Interviewer: The target is a carrier domain-containing protein from Gammaproteobacteria: MNIATVVNSVIGELTDFEIDRITEQTLISDIHLVSLDYVSIQVALKKELGISIDVNKLPTANLNTIGEFYQFCREASV

The starting binder is an antibody Fv, numbered sequentially along each chain: VH: QVQLQESGPGLVAPSQSLSITCTVSGFSLTSYDVNWVRQPPGKGLEWLGMIYPLGGTEYNSALKSRLSISKDNSKSQVFLKMNSLHTDDTARYYCAREYWFILDYWGQGTTLTVSS VL: DIVLTQSPASLSASVGETVTITCRASGNIYNFLAWYQQKQGKSPQLLVYYASNLADGVPSRFSGSGSGTQYSLKINSLQPEDFGSYYCQHVLTPPYTFGGGTKLEIK

In silico complex, binder last:
């Protein structure tokens, strides 16, 4: 199971966004995530992949697309 | 440079409707959320609601039945509509840009007085 | 809805003193808390985001701390320009409620 699969699964559970429409170019702002959703993503990434992301870094990471968010998560696994 | 500016009628009679316009510059409404906040004279801040880039909205639970937020992306304008005004709705009304859940830029606000 | 309780409601202090304002949430807000300063007749301005990060241009004498349901704003070496009102806001899920505010008066 990879980062995109885990992240998109949480999005599909928590929002009305159709996850089969998600591409790496999908704008994060279009998904309507709230802060609590990012906490849920953080928990899921830790549980499924052992990745610890820091949601407090999101405002300074300059993320616009979901693909950029996946990369943010990959960089946290180093 | 990011700017927000509110404009409204100033004075409205009770039971009428309010429409306030927030005109923004320096950023796109397709990329940032906009929130509405009011402050009655001498009182604290009250969150009213917000609009997402794709047009979804969220509202203050107590005011939800009277509020409507909409926007026109091509004109860089966000609209706050409130029905069935009371004198208790007298306040300064602000719009603010939200980025990653933070209200980082605020307008100067516009005063609404609800009086006969 | 999450309720934020600020204390004190008002506070007087002298220039050079250190003051602390508290904000208590009715449930865990996972550090999704902002602090705003509002000077008389002006719009609110962001001071602190995510409980402890200073917004750009905010003097280092301001600091935020806390976790869970309890948060604080501290102002070291109070300056004349620091008088005004201070508000906390949670940003966990809508509605994004504010605390009741703290009016800071300089002696």
């Amino acid at each position: 199971m990879n980062i995109a699969t885990v992240v998109n699964s949480v999005i599909g559970e928590l929002t009305d966004f159709e996850i089969d429409r998600i591409t790496e170019q999908t704008l994060i702002s279009d998904i309507h995530l709230v802060s609590l959703d990012y906490v849920s993503i953080q928990v899921a990434l830790k549980k499924e992949l052992g990745i610890s992301i820091d949601v407090n870094k999101l405002p300074t990471a300059n993320l616009n697309t979901i693909g950029e968010f996946y990369q943010f998560c990959r960089e946290a696994s180093v | 440079q990011v700017q927000l500016q509110e404009s409204g009628p100033g004075l409205v009679a009770p039971s009428q409707s309010l429409s306030i316009t927030c005109t923004v510059s320096g950023f796109s409404l397709t990329s940032y959320d906009v929130n509405w906040v009011r402050q009655p004279p001498g009182k604290g801040l009250e969150w009213l609601g917000m609009i997402y880039p794709l047009g979804g909205t969220e509202y203050n639970s107590a005011l939800k039945s009277r509020l409507s937020i909409s926007k026109d992306n091509s004109k860089s304008q966000v609209f706050l509509k409130m029905n069935s005004l009371h004198t208790d709705d007298t306040a300064r009304y602000y719009c603010a840009r939200e980025y990653w859940f933070i209200l980082d830029y605020w307008g100067q606000g516009t005063t609404l007085t609800v009086s006969s | 809805d999450i309720v934020l309780t600020q204390s004190p409601a008002s506070l007087s202090a002298s220039v050079g003193e250190t003051v602390t304002i508290t904000c208590r949430a009715s449930g865990n807000i996972y550090n999704f808390l902002a602090w705003y300063q509002q000077k008389q007749g002006k719009s609110p301005q962001l001071l602190v985001y995510y409980a402890s990060n200073l917004a750009d241009g905010v003097p280092s004498r301001f600091s935020g701390s806390g976790s869970g349901t309890q948060y604080s704003l501290k102002i070291n070496s109070l300056q004349p320009e620091d008088f005004g009102s201070y508000y906390c806001q949670h940003v966990l899920t809508p509605p994004y409620t504010f605390g009741g505010g703290t009016k800071l008066e300089i002696k």

Where do they meet?

Designer: On the target, heavy-chain CDR-H2 meets S29, D30 and H32, while CDR-H3 reaches I28, L33 to S35, Y38, L58 and P59. The light chain covers V34 to L36, V39, V55, N56 and P59. All structures and binding changes here are predictions, not measurements.

Interviewer: Should I prioritize heavy-chain F101N with light-chain L92I?

Designer: No particular reason; predicted binding is about unchanged. In CDR-H3, N101 trades phenylalanine's contacts with target L33, V34, S35 and Y38 for hydrogen bonding to S35. In CDR-L3, I92 keeps the backbone hydrogen bonds to target S35 and L36.

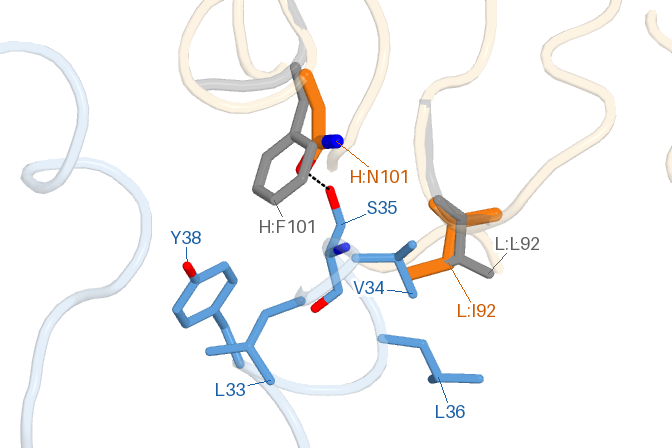
Light-chain L92I and heavy-chain F101N, with old side chains gray, new ones orange, and target L33 to L36 and Y38 blue. Throughout, dashed lines are the polar contacts of just the one model drawn; the text goes by what most predictions agree on, which may be fewer bonds.

Interviewer: True or false: heavy-chain L54V would cost some binding.

Designer: False; predicted binding is retained. The shorter CDR-H2 side chain still rests against target D30 and adds H32, to no clear benefit.

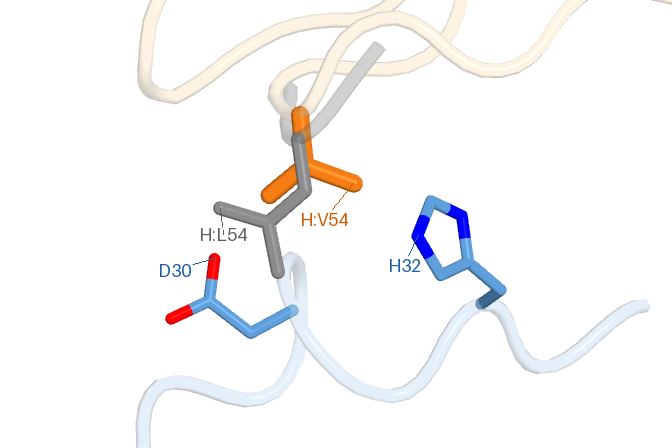
Heavy-chain L54V with target D30 and H32.

Interviewer: Is binding preserved with heavy-chain P53Q plus light-chain F32Q, Y50L and N53L?

Designer: No, it's predicted to fall sharply, with no reliable bound arrangement. Originally, heavy-chain P53 meets target S29, while light-chain F32 covers S35, V39 and V55, Y50 covers N56 and P59, and N53 grazes N56. Losing the aromatic rings may hurt, but no single mutation can be blamed.

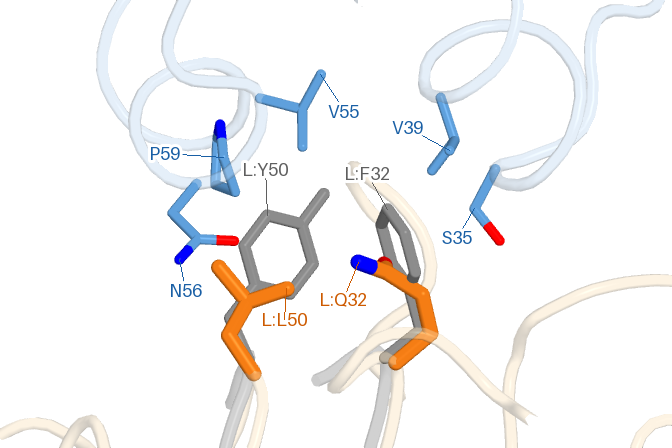
Light-chain F32Q and Y50L with target S35, V39, V55, N56 and P59.

Interviewer: Is heavy-chain P53W an improvement over the best design so far?

Designer: No, it's a large predicted step backward, and the complex is uncertain. Tryptophan may be too bulky for proline's place against target S29, or may reshape CDR-H2.

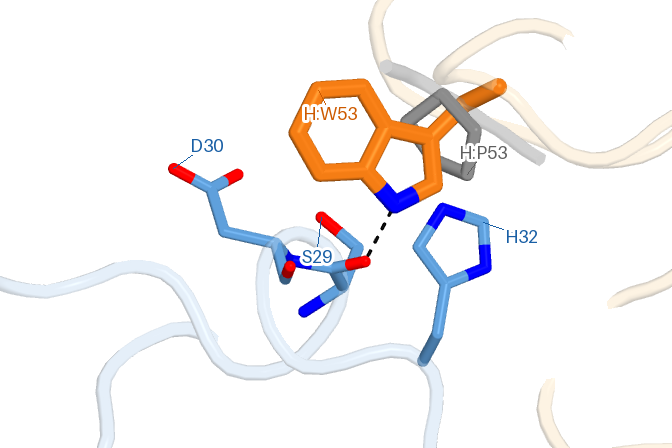
Heavy-chain P53W with target S29, D30 and H32.

Interviewer: Predict how heavy-chain S31T with P53S affects complex formation.

Designer: It is predicted to be disfavoured. Both original residues meet target S29, with S31 in CDR-H1 only brushing it. The variant has no dependable placement, so its contacts can't explain the loss.

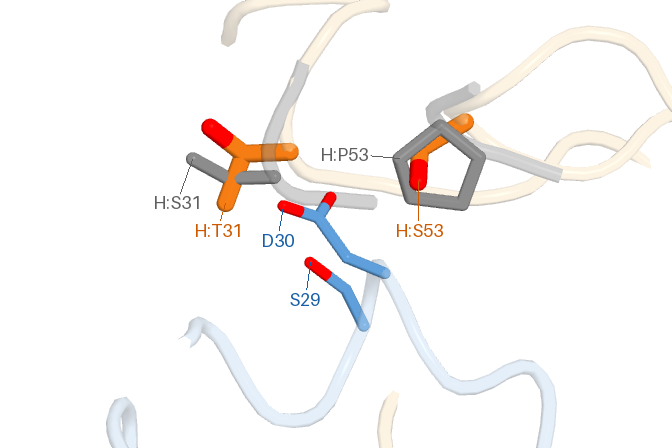
Heavy-chain P53S and S31T with target S29 and D30.

Interviewer: Should I prioritize heavy-chain S31T alone?

Designer: No particular reason; predicted binding holds level. T31 gains a backbone hydrogen bond to target S29, while heavy-chain Y99 loses target P59. That points to P53S in the previous candidate's loss, so bulk is probably not the only concern at 53.

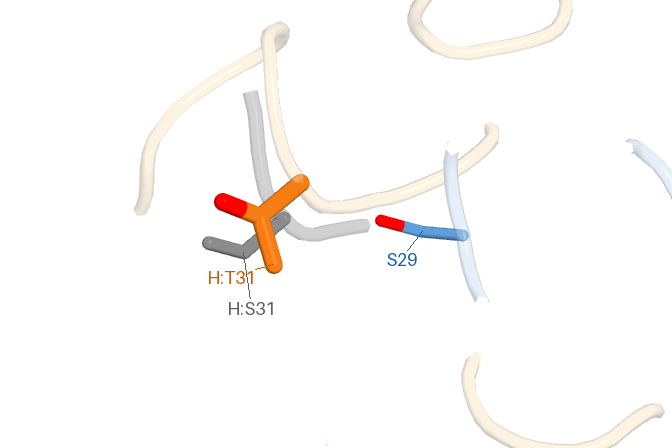
Heavy-chain S31T with target S29.

Interviewer: True or false: light-chain L92R would cost some binding.

Designer: True; the predicted loss is large, and no convincing complex emerges. Leucine lies against target L36 while its backbone bonds to S35 and L36. Isoleucine was tolerated, so a long, charged side chain probably suits this nonpolar neighbour poorly.

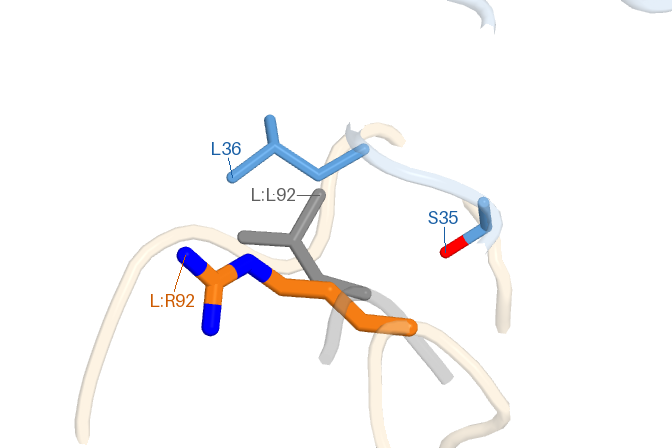
Light-chain L92R with target S35 and L36.

Interviewer: Is binding preserved with light-chain Y96H?

Designer: No, predicted binding is reduced. This CDR-L3 tyrosine only skims target V34, and histidine makes no lasting contact. Light-chain Y50 also loses target P59, and light-chain P94 loses V34, suggesting that tyrosine helps position other residues.

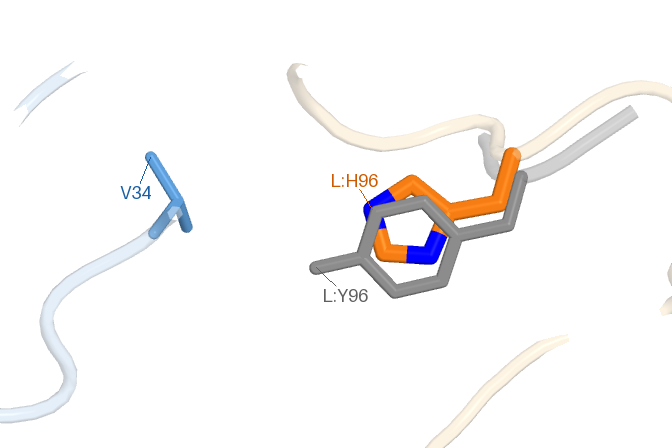
Light-chain Y96H with target V34.

Interviewer: Is heavy-chain S31L with light-chain V91I an improvement?

Designer: Yes, a predicted improvement, and it becomes the best design so far. L31 lightly touches target L27 and S29, I91 keeps the backbone hydrogen bond to S35, and light-chain T93 loses its hold on target L36. These contacts don't explain the gain or apportion credit.

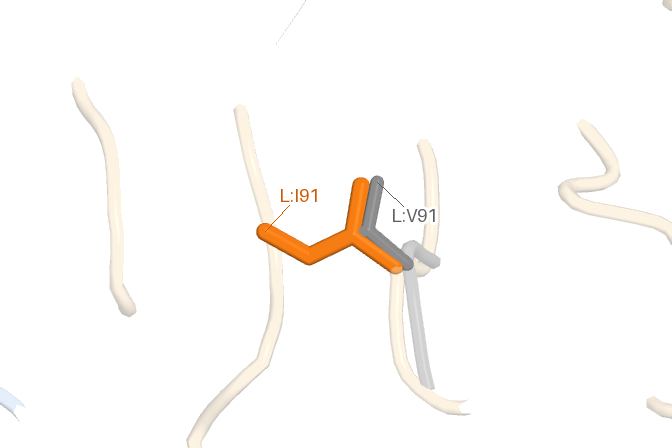
Light-chain V91I, with no target residue near enough to draw.

Interviewer: Predict the outcome of heavy-chain L31T, W100F and F101S with light-chain Y96L.

Designer: Complex formation is predicted to be disfavoured. F100 keeps target Y38, L58 and P59 but loses tryptophan's reach to I28 and L63. S101 swaps nonpolar contacts for hydrogen bonding to S35, T31 loses L27, and L96 loses V34. The smaller ring may underfill a hydrophobic patch, but that mutation isn't isolated.

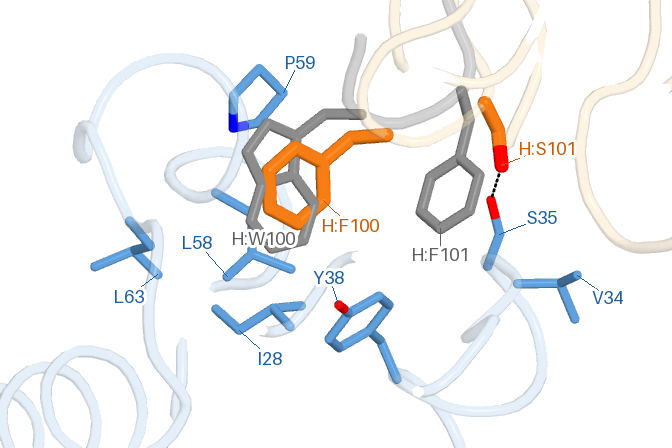
Heavy-chain W100F and F101S with target I28, V34, S35, Y38, L58, P59 and L63.

Interviewer: Should I prioritize light-chain Y30R?

Designer: No particular reason; predicted binding is similar. This CDR-L1 position still meets target V39, perhaps through arginine's hydrocarbon stem. Elsewhere, heavy-chain L54 gains a backbone hydrogen bond to target H32, and heavy-chain F101 loses L33.

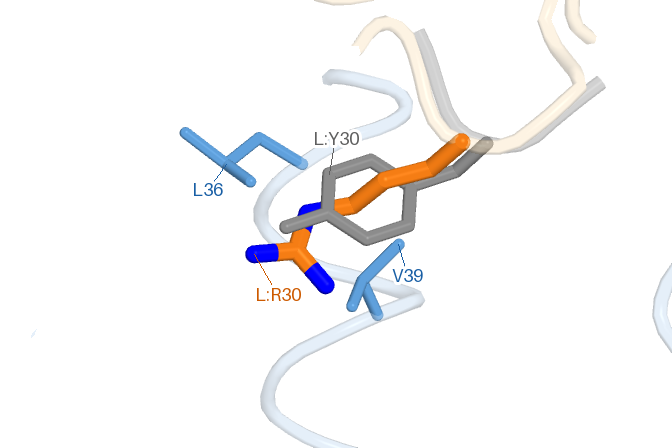
Light-chain Y30R with target L36 and V39.

Interviewer: True or false: heavy-chain L54K would cost some binding.

Designer: False; binding is expected to hold. Lysine lies against target D30 as leucine does, but the opposite charges form no salt bridge in this model.

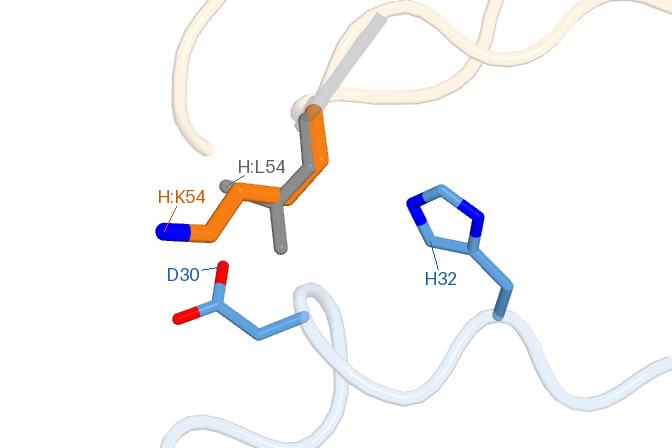
Heavy-chain L54K with target D30 and H32.

Interviewer: Is binding preserved with heavy-chain Y52W?

Designer: Preserved and improved, by prediction, making this the best design so far. Tryptophan keeps the CDR-H2 contact with target H32 and adds a hydrogen bond to it. Its broad ring and NH donor plausibly suit histidine. Meanwhile, light-chain T93 regains target L36 and light-chain P94 loses V34.

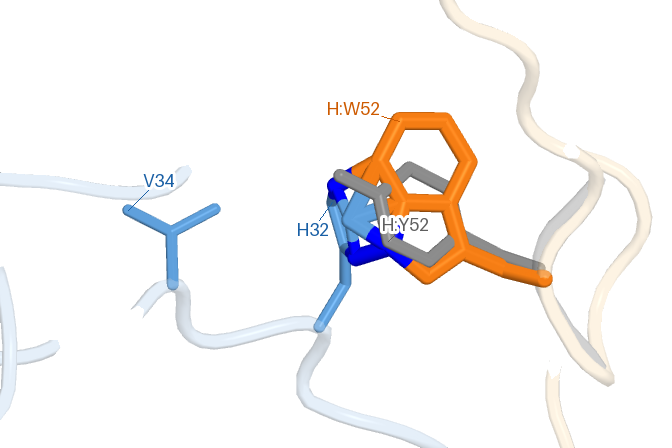
Heavy-chain Y52W with target H32 and V34.

Interviewer: Is heavy-chain F101S alone an improvement?

Designer: Yes, a predicted improvement, and it is carried forward. Serine gives up phenylalanine's spread over target L33, V34, S35 and Y38 for hydrogen bonding to S35. Light-chain L92 gains side-chain contact with S35, though light-chain Y50 loses target V55 and T93 loses L36. A small hydroxyl seems to suit this spot, so the earlier loss involving F101S probably reflects its companion mutations or the different background.

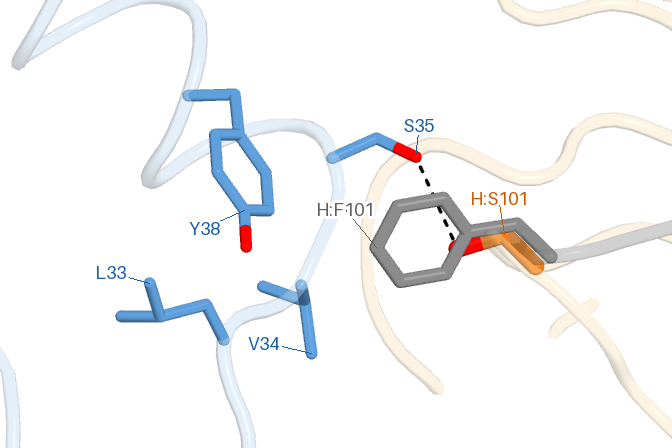
Heavy-chain F101S with target L33, V34, S35 and Y38.

Interviewer: Predict the outcome of heavy-chain P53V and G56P with light-chain Y30L and T93Q.

Designer: Complex formation is predicted to be favoured, and all four are kept. In the heavy chain, V53 holds target S29, P56 newly meets H32, W52 extends to L33 and V34, and L54 gains a backbone hydrogen bond to H32. In the light chain, L30 keeps target V39 and Q93 settles against V34, while F32 loses V55 and L92 loses side-chain contact with S35. A closer fit around target H32 to V34 may explain it, but credit belongs to the group.

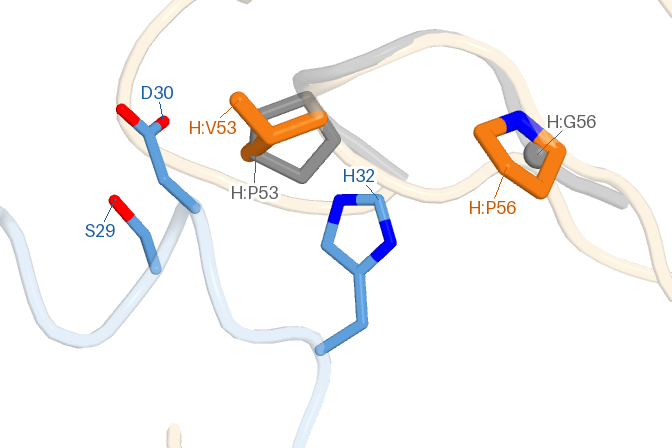
Heavy-chain P53V and G56P with target S29, D30 and H32.

Interviewer: Should I prioritize heavy-chain W52Y with L54K?

Designer: No particular reason; predicted binding is about unchanged, so neither is kept. K54 now forms a salt bridge with target D30, but Y52 keeps only H32, losing L33 and V34, and light-chain Q93 also loses V34. The gain and losses may cancel.

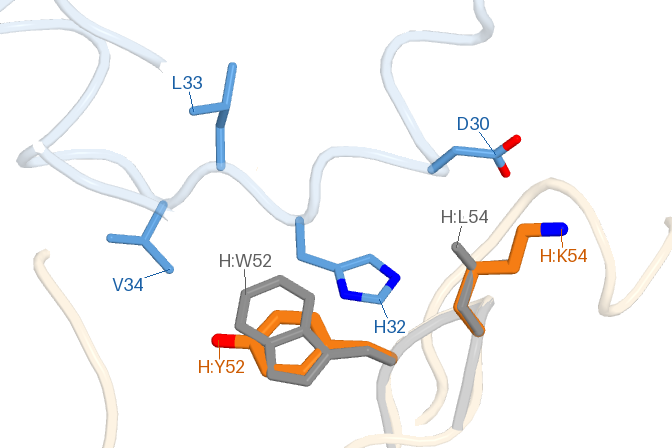
Heavy-chain L54K and W52Y with target D30, H32, L33 and V34.

Interviewer: Which design is best overall?

Designer: The one carrying heavy-chain S31L, Y52W, P53V, G56P and F101S with light-chain Y30L, V91I and T93Q. It is predicted to bind far better than the start, with a confidently modelled interface: VH: QVQLQESGPGLVAPSQSLSITCTVSGFSLTLYDVNWVRQPPGKGLEWLGMIWVLGPTEYNSALKSRLSISKDNSKSQVFLKMNSLHTDDTARYYCAREYWSILDYWGQGTTLTVSS VL: DIVLTQSPASLSASVGETVTITCRASGNILNFLAWYQQKQGKSPQLLVYYASNLADGVPSRFSGSGSGTQYSLKINSLQPEDFGSYYCQHILQPPYTFGGGTKLEIK

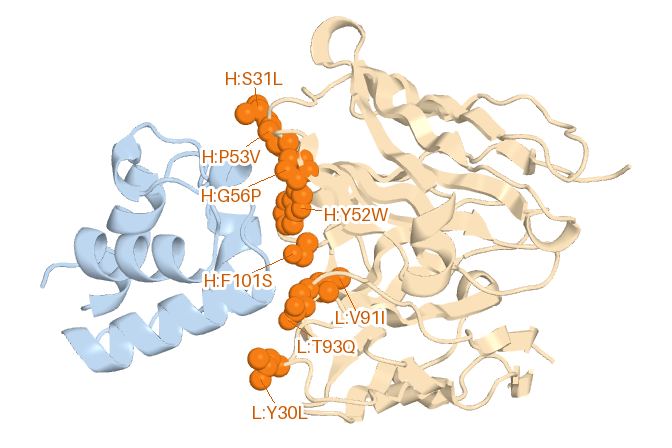
The final complex, with the target pale blue, the binder pale orange and changed side chains as orange spheres.

Interviewer: What does this target want from a binder?

Designer: In the heavy chain, the predictions favour tryptophan at 52 against target H32 to V34, a compact nonpolar residue at 53 against S29, and serine at 101 hydrogen bonding to S35. W100 covers target Y38, L58, P59 and L63 and seems worth keeping, though it was never changed alone.

In the light chain, they favour backbone hydrogen bonds from 91 and 92 to target S35, with leucine or isoleucine at 92 beside L36. Aromatic F32, against target S35 and V39, and Y49 and Y50, against P59, remain in place, although their individual value is untested.

Heavy-chain 54 and light-chain 30 tolerate varied side chains. The predictions argue against bulky or polar residues at heavy-chain 53, arginine at light-chain 92, and replacing light-chain Y96, however slight its direct contact looks.